Scientist: The target is an E3 ubiquitin-protein ligase, or perhaps one domain of it, from the stink bug subfamily Pentatominae.

Its sequence is: MSQIVLKCRQCRKQLLDSTISPILSGHNSVLDAKSIIYPYCDNDCEDIINSLYLEETSFPEWILSSVDEAGWKKGKVKCPKCSARVGSFDFVSGRKCKCNENVLPPLHLIKSKVDFQLIETLD

The starting binder, a 90-residue miniprotein, is: SEEIRREIRRLIEESREVLKEVARRADTPNLRRLARRLREAAEEFFGGRVENLEEARNMLYAVLAYAEKALRELEEAARRGLPAEAVFPN

The predicted pose of the binder on its target:
């Protein structure tokens, strides 16, 4: 069974573990490692290629703290260790994917700001 | 304006009801934060301190969506004999 770990590109702090915080596309679909590495994305949605989204029920504590400080409105997601910007959140604007079919999930990480690590379970 | 205010009242009431059901099943830091945020939003709304009604409505949709998903996951965990920690590990 595959596990995906995302780390801050700047300081290597672990940010997410996919077994706890499923990684989503802009269309709320759970992404596997192949889709993250080789985004042969659906449709015309650039957001799927450049962003990794997070479901609000799976926020790790450090993200939830940032969301709470912003009053569940808008803000930047910053690495809890080095404060580098790694994403953003917006609960209030109701932004849609470029395909106009779905409201985007409220929080994303910027793919170029994180390092992706696949942990495969052999046997 | 008046329609949006009715929407906000309904969202507050629905979120309170869902969070009551969640609280019967789990008491975690994440769930306590959510309940506090709802209480604060309600106080701002009923106190006439909301600056942007559409943003308040959108924020309350997010609160309700989170609460409903939490309830579904807790109900599923209970059916499997799993503790609330299987849904909210923190």
């Amino acid at each position: 069974m595959s596990q995906i770990v995302l780390k801050c590109r700047q300081c290597r702090k672990q940010l997410l573990d996919s077994t706890i915080s499923p990684i989503l596309s802009g269309h709320n679909s759970v992404l596997d490692a192949k889709s993250i590495i080789y985004p042969y994305c659906d449709n015309d949605c650039e957001d799927i290629i450049n962003s990794l989204y997070l479901e609000e029920t799976s926020f790790p504590e450090w993200i939830l703290s940032s969301v709470d400080e912003a009053g569940w409105k808008k803000g930047k997601v910053k690495c809890p260790k080095c404060s580098a910007r790694v994403g953003s959140f917006d609960f209030v604007s109701g932004r849609k994917c470029k395909c106009n079919e779905n409201v985007l999930p409220p929080l994303h990480l910027i793919k170029s700001k994180v390092d992706f690590q696949l942990i495969e379970t052999l046997d | 304006s008046e329609e949006i205010r009715r929407e906000i009242r309904r969202l507050i009431e629905e979120s309170r009801e869902v969070l009551k059901e969640v609280a019967r099943r789990a008491d975690t830091p994440n769930l306590r934060r959510l309940a506090r945020r709802l209480r604060e939003a309600a106080e701002e709304f009923f106190g006439g301190r909301v600056e942007n009604l559409e943003e308040a409505r959108n924020m309350l949709y997010a609160v309700l969506a989170y609460a409903e998903k939490a309830l579904r996951e807790l109900e599923e965990a209970a059916r499997r004999g799993l503790p609330a920690e299987a849904v909210f590990p923190n």

Where is the site?

Colleague: It covers the target's helical Glu61, Leu64, Ser65 and Asp68, plus loop residues Glu56, Thr57, Gly71 to Lys73 and Phe91 to Gly94. All structures and binding effects here are computed, not measured. The starting binder has no dependable predicted placement.

Scientist: Will the target be bound less tightly after R37K/F88L?

Colleague: Yes, less tightly, by prediction. These changes, in the binder's second helix and a loop, still give no reliable arrangement, so contacts can't explain the decline. The starting binder stays the working design.

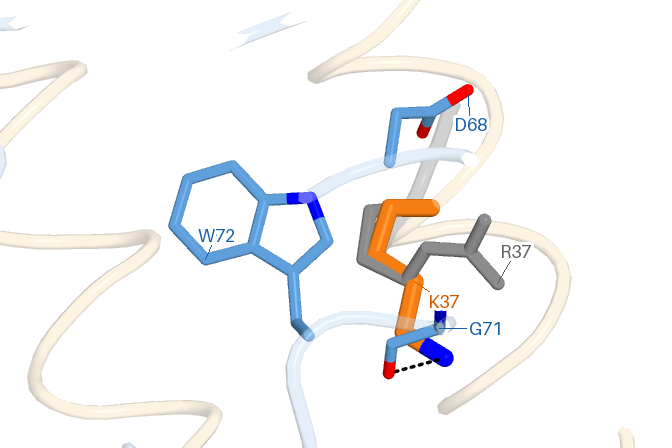
R37K beside target Asp68, Gly71 and Trp72, with old side chains gray, new ones orange and target residues blue. Throughout, dashed lines are the polar contacts of just the one model drawn; some don't hold up in repeat predictions, and the text doesn't count them.

Scientist: After V63M/A65S, how well does it bind?

Colleague: Better, the prediction says, and a defined complex appears. On the binder's third helix, Met63 rests against target Trp72, while Ser65 hydrogen-bonds to target Glu56. Methionine reaches farther than valine, and serine adds a hydroxyl that alanine lacks; either could help. This becomes the working design.

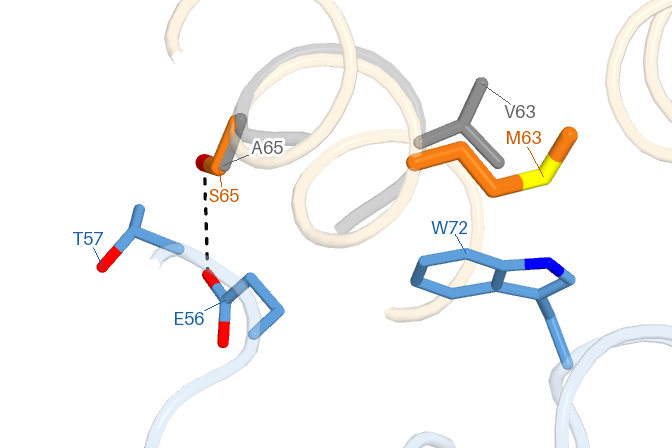
V63M/A65S near target Glu56, Thr57 and Trp72, with the old binder overlaid on the new pose.

Scientist: How is binding affected by R37Y/L38V?

Colleague: Positively, in the model. Binder Arg37 leaned on target Gly71. Tyr37 keeps that contact, adds Trp72 and hydrogen-bonds to the target's Asp68 backbone, plausibly suiting a ring with a polar tip. Binder Asn30 also gains contact with Asp68. Position 38 stays off the target, though its contribution can't be separated. Both changes carry forward.

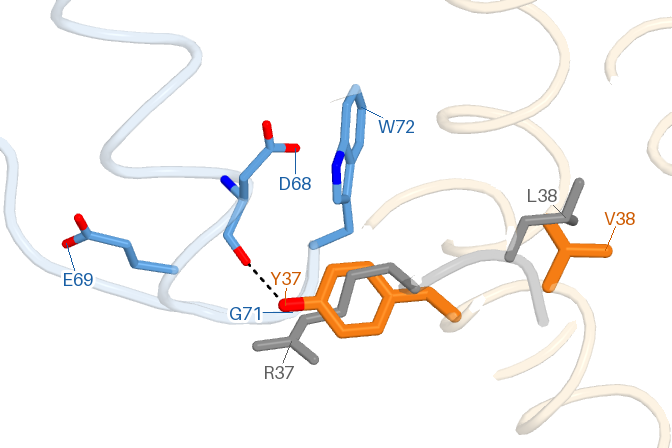
R37Y/L38V with target Asp68, Glu69, Gly71 and Trp72.

Scientist: Is the interaction likely to be reinforced by R33K/A62L?

Colleague: No, it's predicted to be severely undermined, with no trustworthy placement left. Binder Arg33 formed a salt bridge with target Asp68, and binder Ala62 nestled against target Trp72 and Phe91. Lysine may bridge less well, or leucine may crowd the rings. The working design stands.

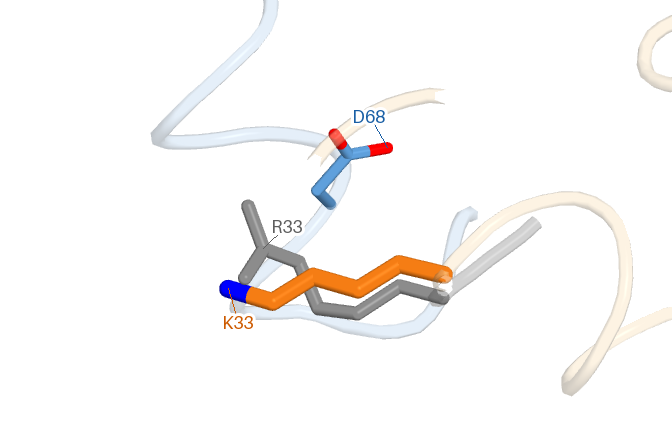
R33K beside target Asp68, with the variant overlaid on the earlier pose.

Scientist: Should I worry that N30K might wreck binding?

Colleague: No, the prediction is that it enhances it. Binder Asn30 touched target Leu64 and hydrogen-bonded to Asp68. Lys30 gives up that bond, forms a salt bridge with target Glu61, and lies along Leu64 and Ser65. Its length and positive charge seem to suit this acidic helix. It's kept.

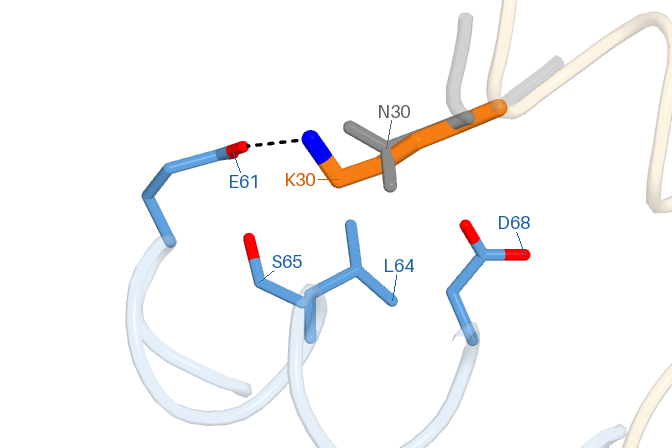
N30K among target Glu61, Leu64, Ser65 and Asp68.

Scientist: Will the target be held less tightly after F88Q?

Colleague: Yes, far less tightly, as modelled. Neither side chain at this binder loop position makes lasting contact with the target, so the interface offers no explanation. Phe88 stays.

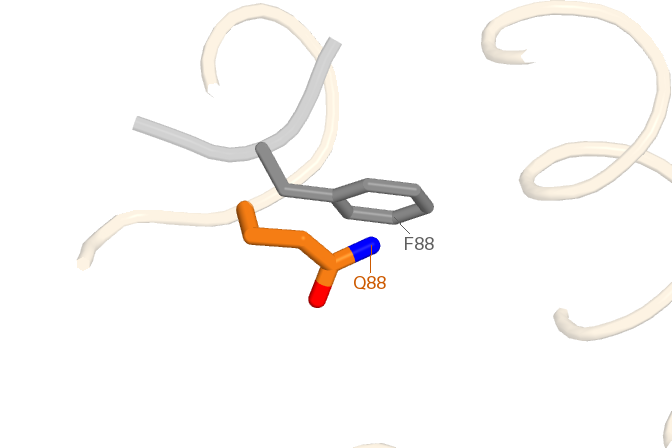
F88Q, with no target residue near enough to draw.

Scientist: How well does the binder do after K30Y/E55R?

Colleague: Probably much less well, with no reliable predicted placement. Tyrosine can't reproduce binder Lys30's salt bridge to target Glu61. Arginine reverses the charge of binder Glu55, which sat against target Val92. Either could be responsible, and neither is kept.

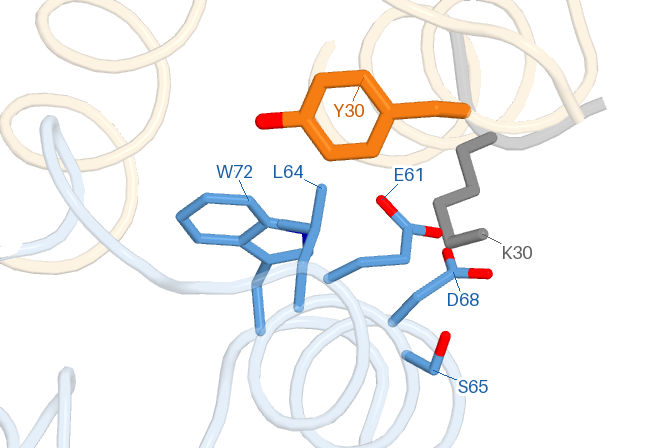
K30Y near target Glu61, Leu64, Ser65, Asp68 and Trp72, with the variant overlaid on the earlier pose.

Scientist: What does R33Q/A62S/Y66W do to binding?

Colleague: The predicted effect is strongly negative, and the placement becomes uncertain. Glutamine removes the charge pairing with target Asp68, and serine puts a hydroxyl by target Trp72 and Phe91. Tryptophan enlarges binder Tyr66, which fitted against target Leu64 and Trp72. The blame can't be divided, and the candidate is dropped.

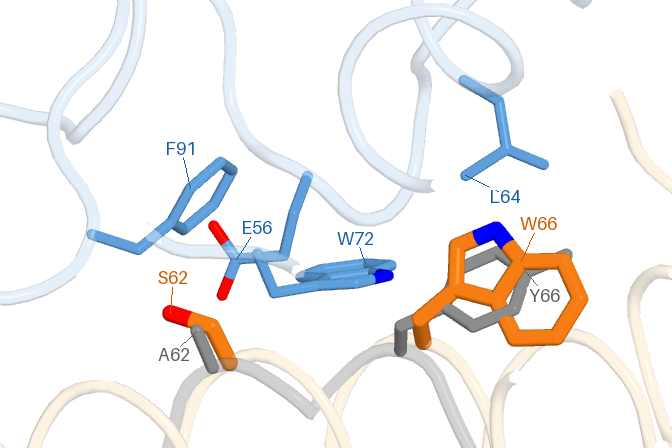
A62S/Y66W with target Glu56, Leu64, Trp72 and Phe91.

Scientist: Is F46Y/E68R/K69S/E85A likely to strengthen the interaction?

Colleague: Yes, it's predicted to. Binder Lys69 lay against target Thr57; Ser69 keeps that contact and adds a hydrogen bond to its backbone. Binder Tyr66 also picks up target Glu56. The new bond may help, but the other changes, though off the interface, could matter too. All four enter the working design.

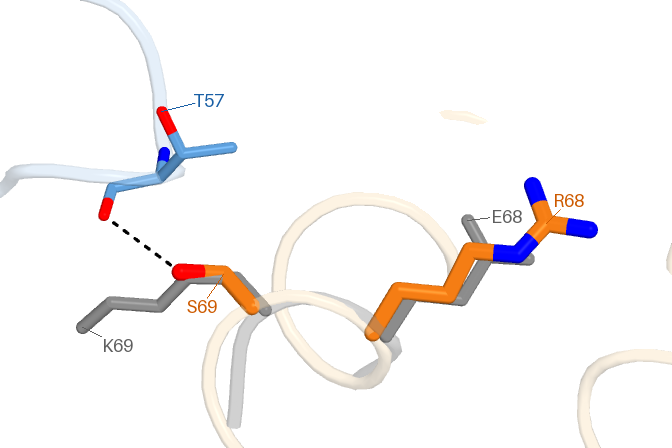
K69S and E68R near target Thr57.

Scientist: I'm worried E17R/S69K/E75K might spoil binding. Should I be?

Colleague: No, predicted binding is about the same. Binder Lys69 still touches target Thr57, but the backbone hydrogen bond goes, as does binder Tyr66's contact with target Glu56. Positions 17 and 75 don't engage the target. The lost contacts may be dispensable. The working design keeps Ser69.

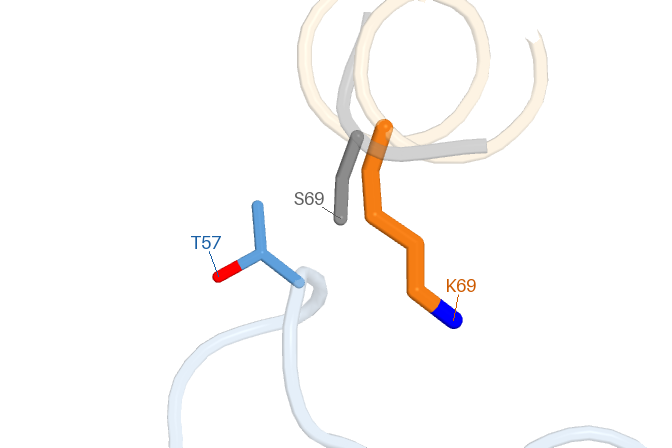
S69K beside target Thr57.

Scientist: Will the grip on the target loosen after M59L/S69T?

Colleague: Yes, greatly, in the prediction, which no longer places the binder reliably. Binder Met59 lay across target Trp72 and Lys73, and branched leucine may fit there poorly. Threonine keeps Ser69's hydroxyl but adds a methyl that might crowd target Thr57. Neither carries forward.

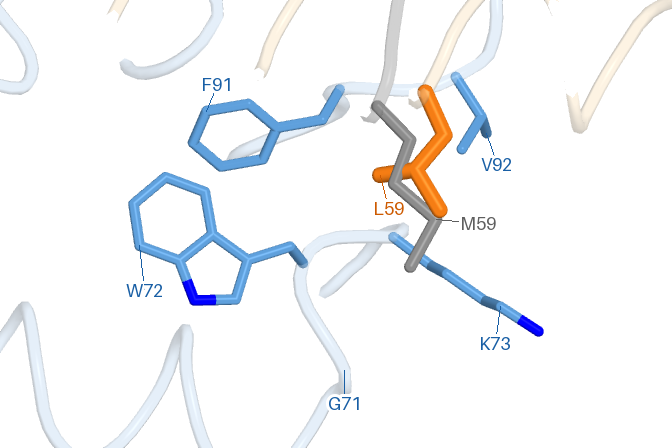
M59L with target Gly71, Trp72, Lys73, Phe91 and Val92.

Scientist: After R16E/Y61R/S69K, how well does it bind?

Colleague: Probably better than before, going by the model. Binder Lys69 again touches target Thr57 without the hydrogen bond, and binder Tyr66 loses target Glu56. Binder positions 16 and 61 make no sustained target contact, so the gain is unexplained, though serine's bond looks optional. This is the new working design.

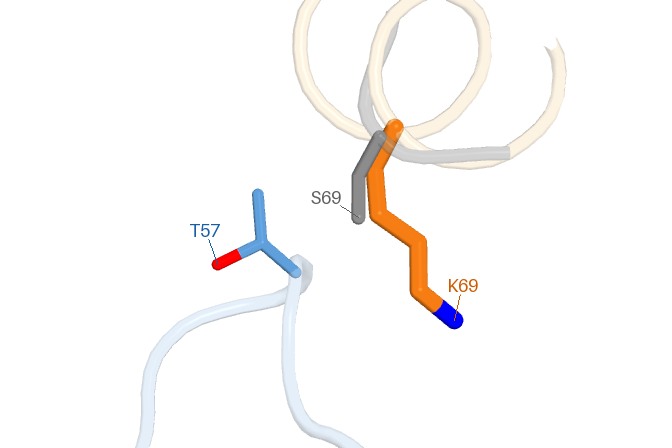
S69K next to target Thr57.

Scientist: How does R33K/M59E/Y66W affect binding?

Colleague: Very negatively, by prediction, leaving no credible placement. Binder Arg33's bridge to target Asp68 and Tyr66's fit against target Leu64 and Trp72 are both at stake. Glutamate also puts a charge where binder Met59 touched target Trp72, Lys73 and Val92, a largely nonpolar contact. The causes can't be separated, and none of these changes stays.

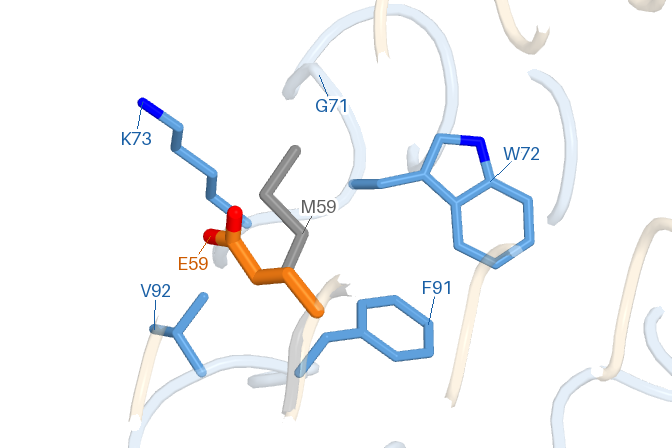
M59E near target Gly71, Trp72, Lys73, Phe91 and Val92, with the variant overlaid on the earlier pose.

Scientist: Is the interaction likely to be reinforced by I4L/F88Q?

Colleague: No, it's predicted to be left much as is. Neither binder position, in the first helix and the loop, holds a target contact before or after. F88Q alone looked very costly earlier, so its effect apparently depends on the surrounding sequence. The working design is unchanged.

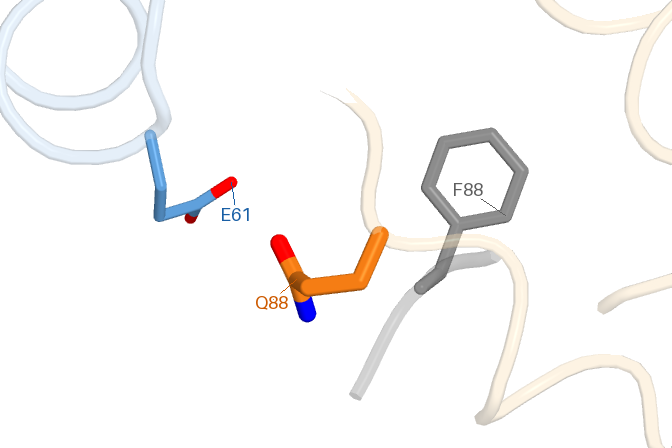
F88Q with target Glu61, the old binder overlaid on the new pose.

Scientist: Is there reason to fear K30L/E55D?

Colleague: Yes, binding is predicted to worsen sharply, and the placement is in doubt. Leucine can't form binder Lys30's salt bridge with target Glu61. Aspartate keeps binder Glu55's charge but may fall short of target Val92. As with K30Y/E55R, both positions change together, so neither is singled out. Both revert.

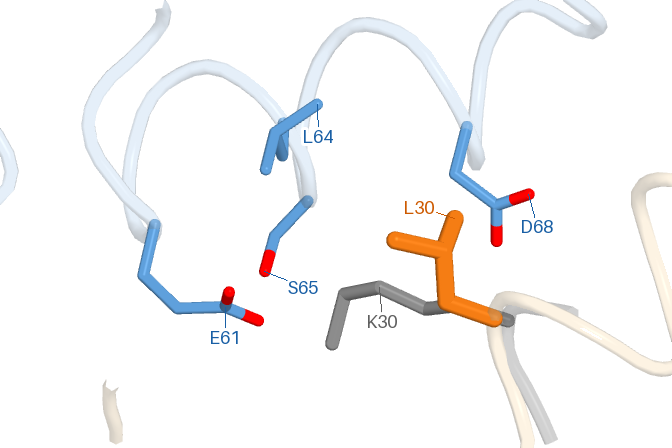
K30L with target Glu61, Leu64, Ser65 and Asp68.

Scientist: Will the target be bound less tightly after R33I/Y37E/Y66W?

Colleague: Yes, much less tightly, and the modelled binder sits elsewhere. Binder residues 33, 37 and 66 previously engaged target Leu64, Asp68, Gly71 and Trp72. Now Ile33 touches target Lys34, Tyr38 and Leu118, Glu37 forms a salt bridge with Lys34, and Trp66 meets Tyr38 and hydrogen-bonds to the backbone of target Pro39. These contacts apparently don't compensate, so the candidate is set aside.

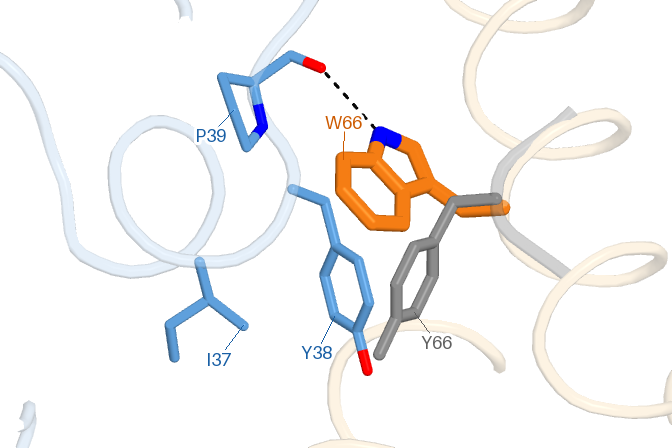
Y66W near target Ile37, Tyr38 and Pro39, with the old binder overlaid on the new pose.

Scientist: And how well does it bind after L82I?

Colleague: About as well as before, by prediction. This binder loop residue trades one nonpolar side chain for its isomer, and neither has lasting target contact. Leu82 stays.

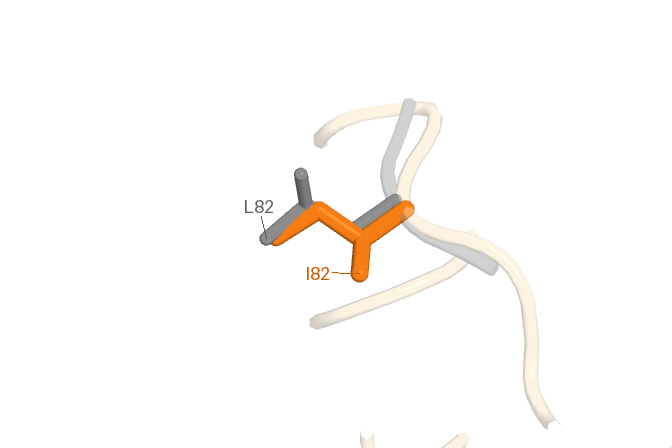
L82I, with no target residue close enough to show.

Scientist: Which design comes out best overall?

Colleague: The working design reached with R16E/Y61R/S69K. It's predicted to bind far better than the start, with a confidently modelled interface. It carries R16E/N30K/R37Y/L38V/F46Y/Y61R/V63M/A65S/E68R/E85A, with Lys69 restored.

Its sequence is: SEEIRREIRRLIEESEEVLKEVARRADTPKLRRLARYVREAAEEFYGGRVENLEEARNMLRAMLSYARKALRELEEAARRGLPAAAVFPN

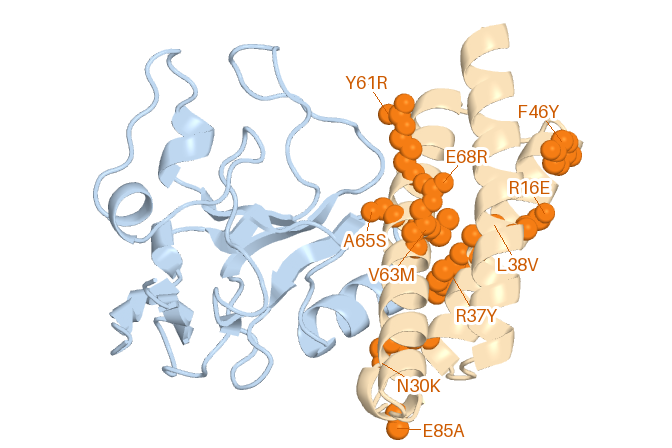
The final complex, with the target pale blue, the binder pale orange and side chains differing from the start as orange spheres.

Scientist: So what does this target want from a binder?

Colleague: The predictions favor nonpolar and aromatic side chains around target Trp72, supplied by binder Leu34, Tyr37, Met59, Ala62, Met63 and Tyr66 on the second and third helices. They also favor long, positive side chains facing the target's acidic helix: Lys30 for Glu61 and Arg33 for Asp68. Binder Tyr37, Asn58 and Ser65 add hydrogen bonds to the target's Asp68 backbone, Val92 backbone and Glu56, respectively. Binder Glu55 rests on target Val92, and position 69 accepts lysine or serine beside target Thr57.

They argue against removing the charge at binder position 30, enlarging Ala62 or Tyr66, and replacing Arg33, Glu55 or Met59, even conservatively. Those warnings all come from combined changes, so each is tentative. Positions away from the interface need care too, since they can shift predicted binding considerably.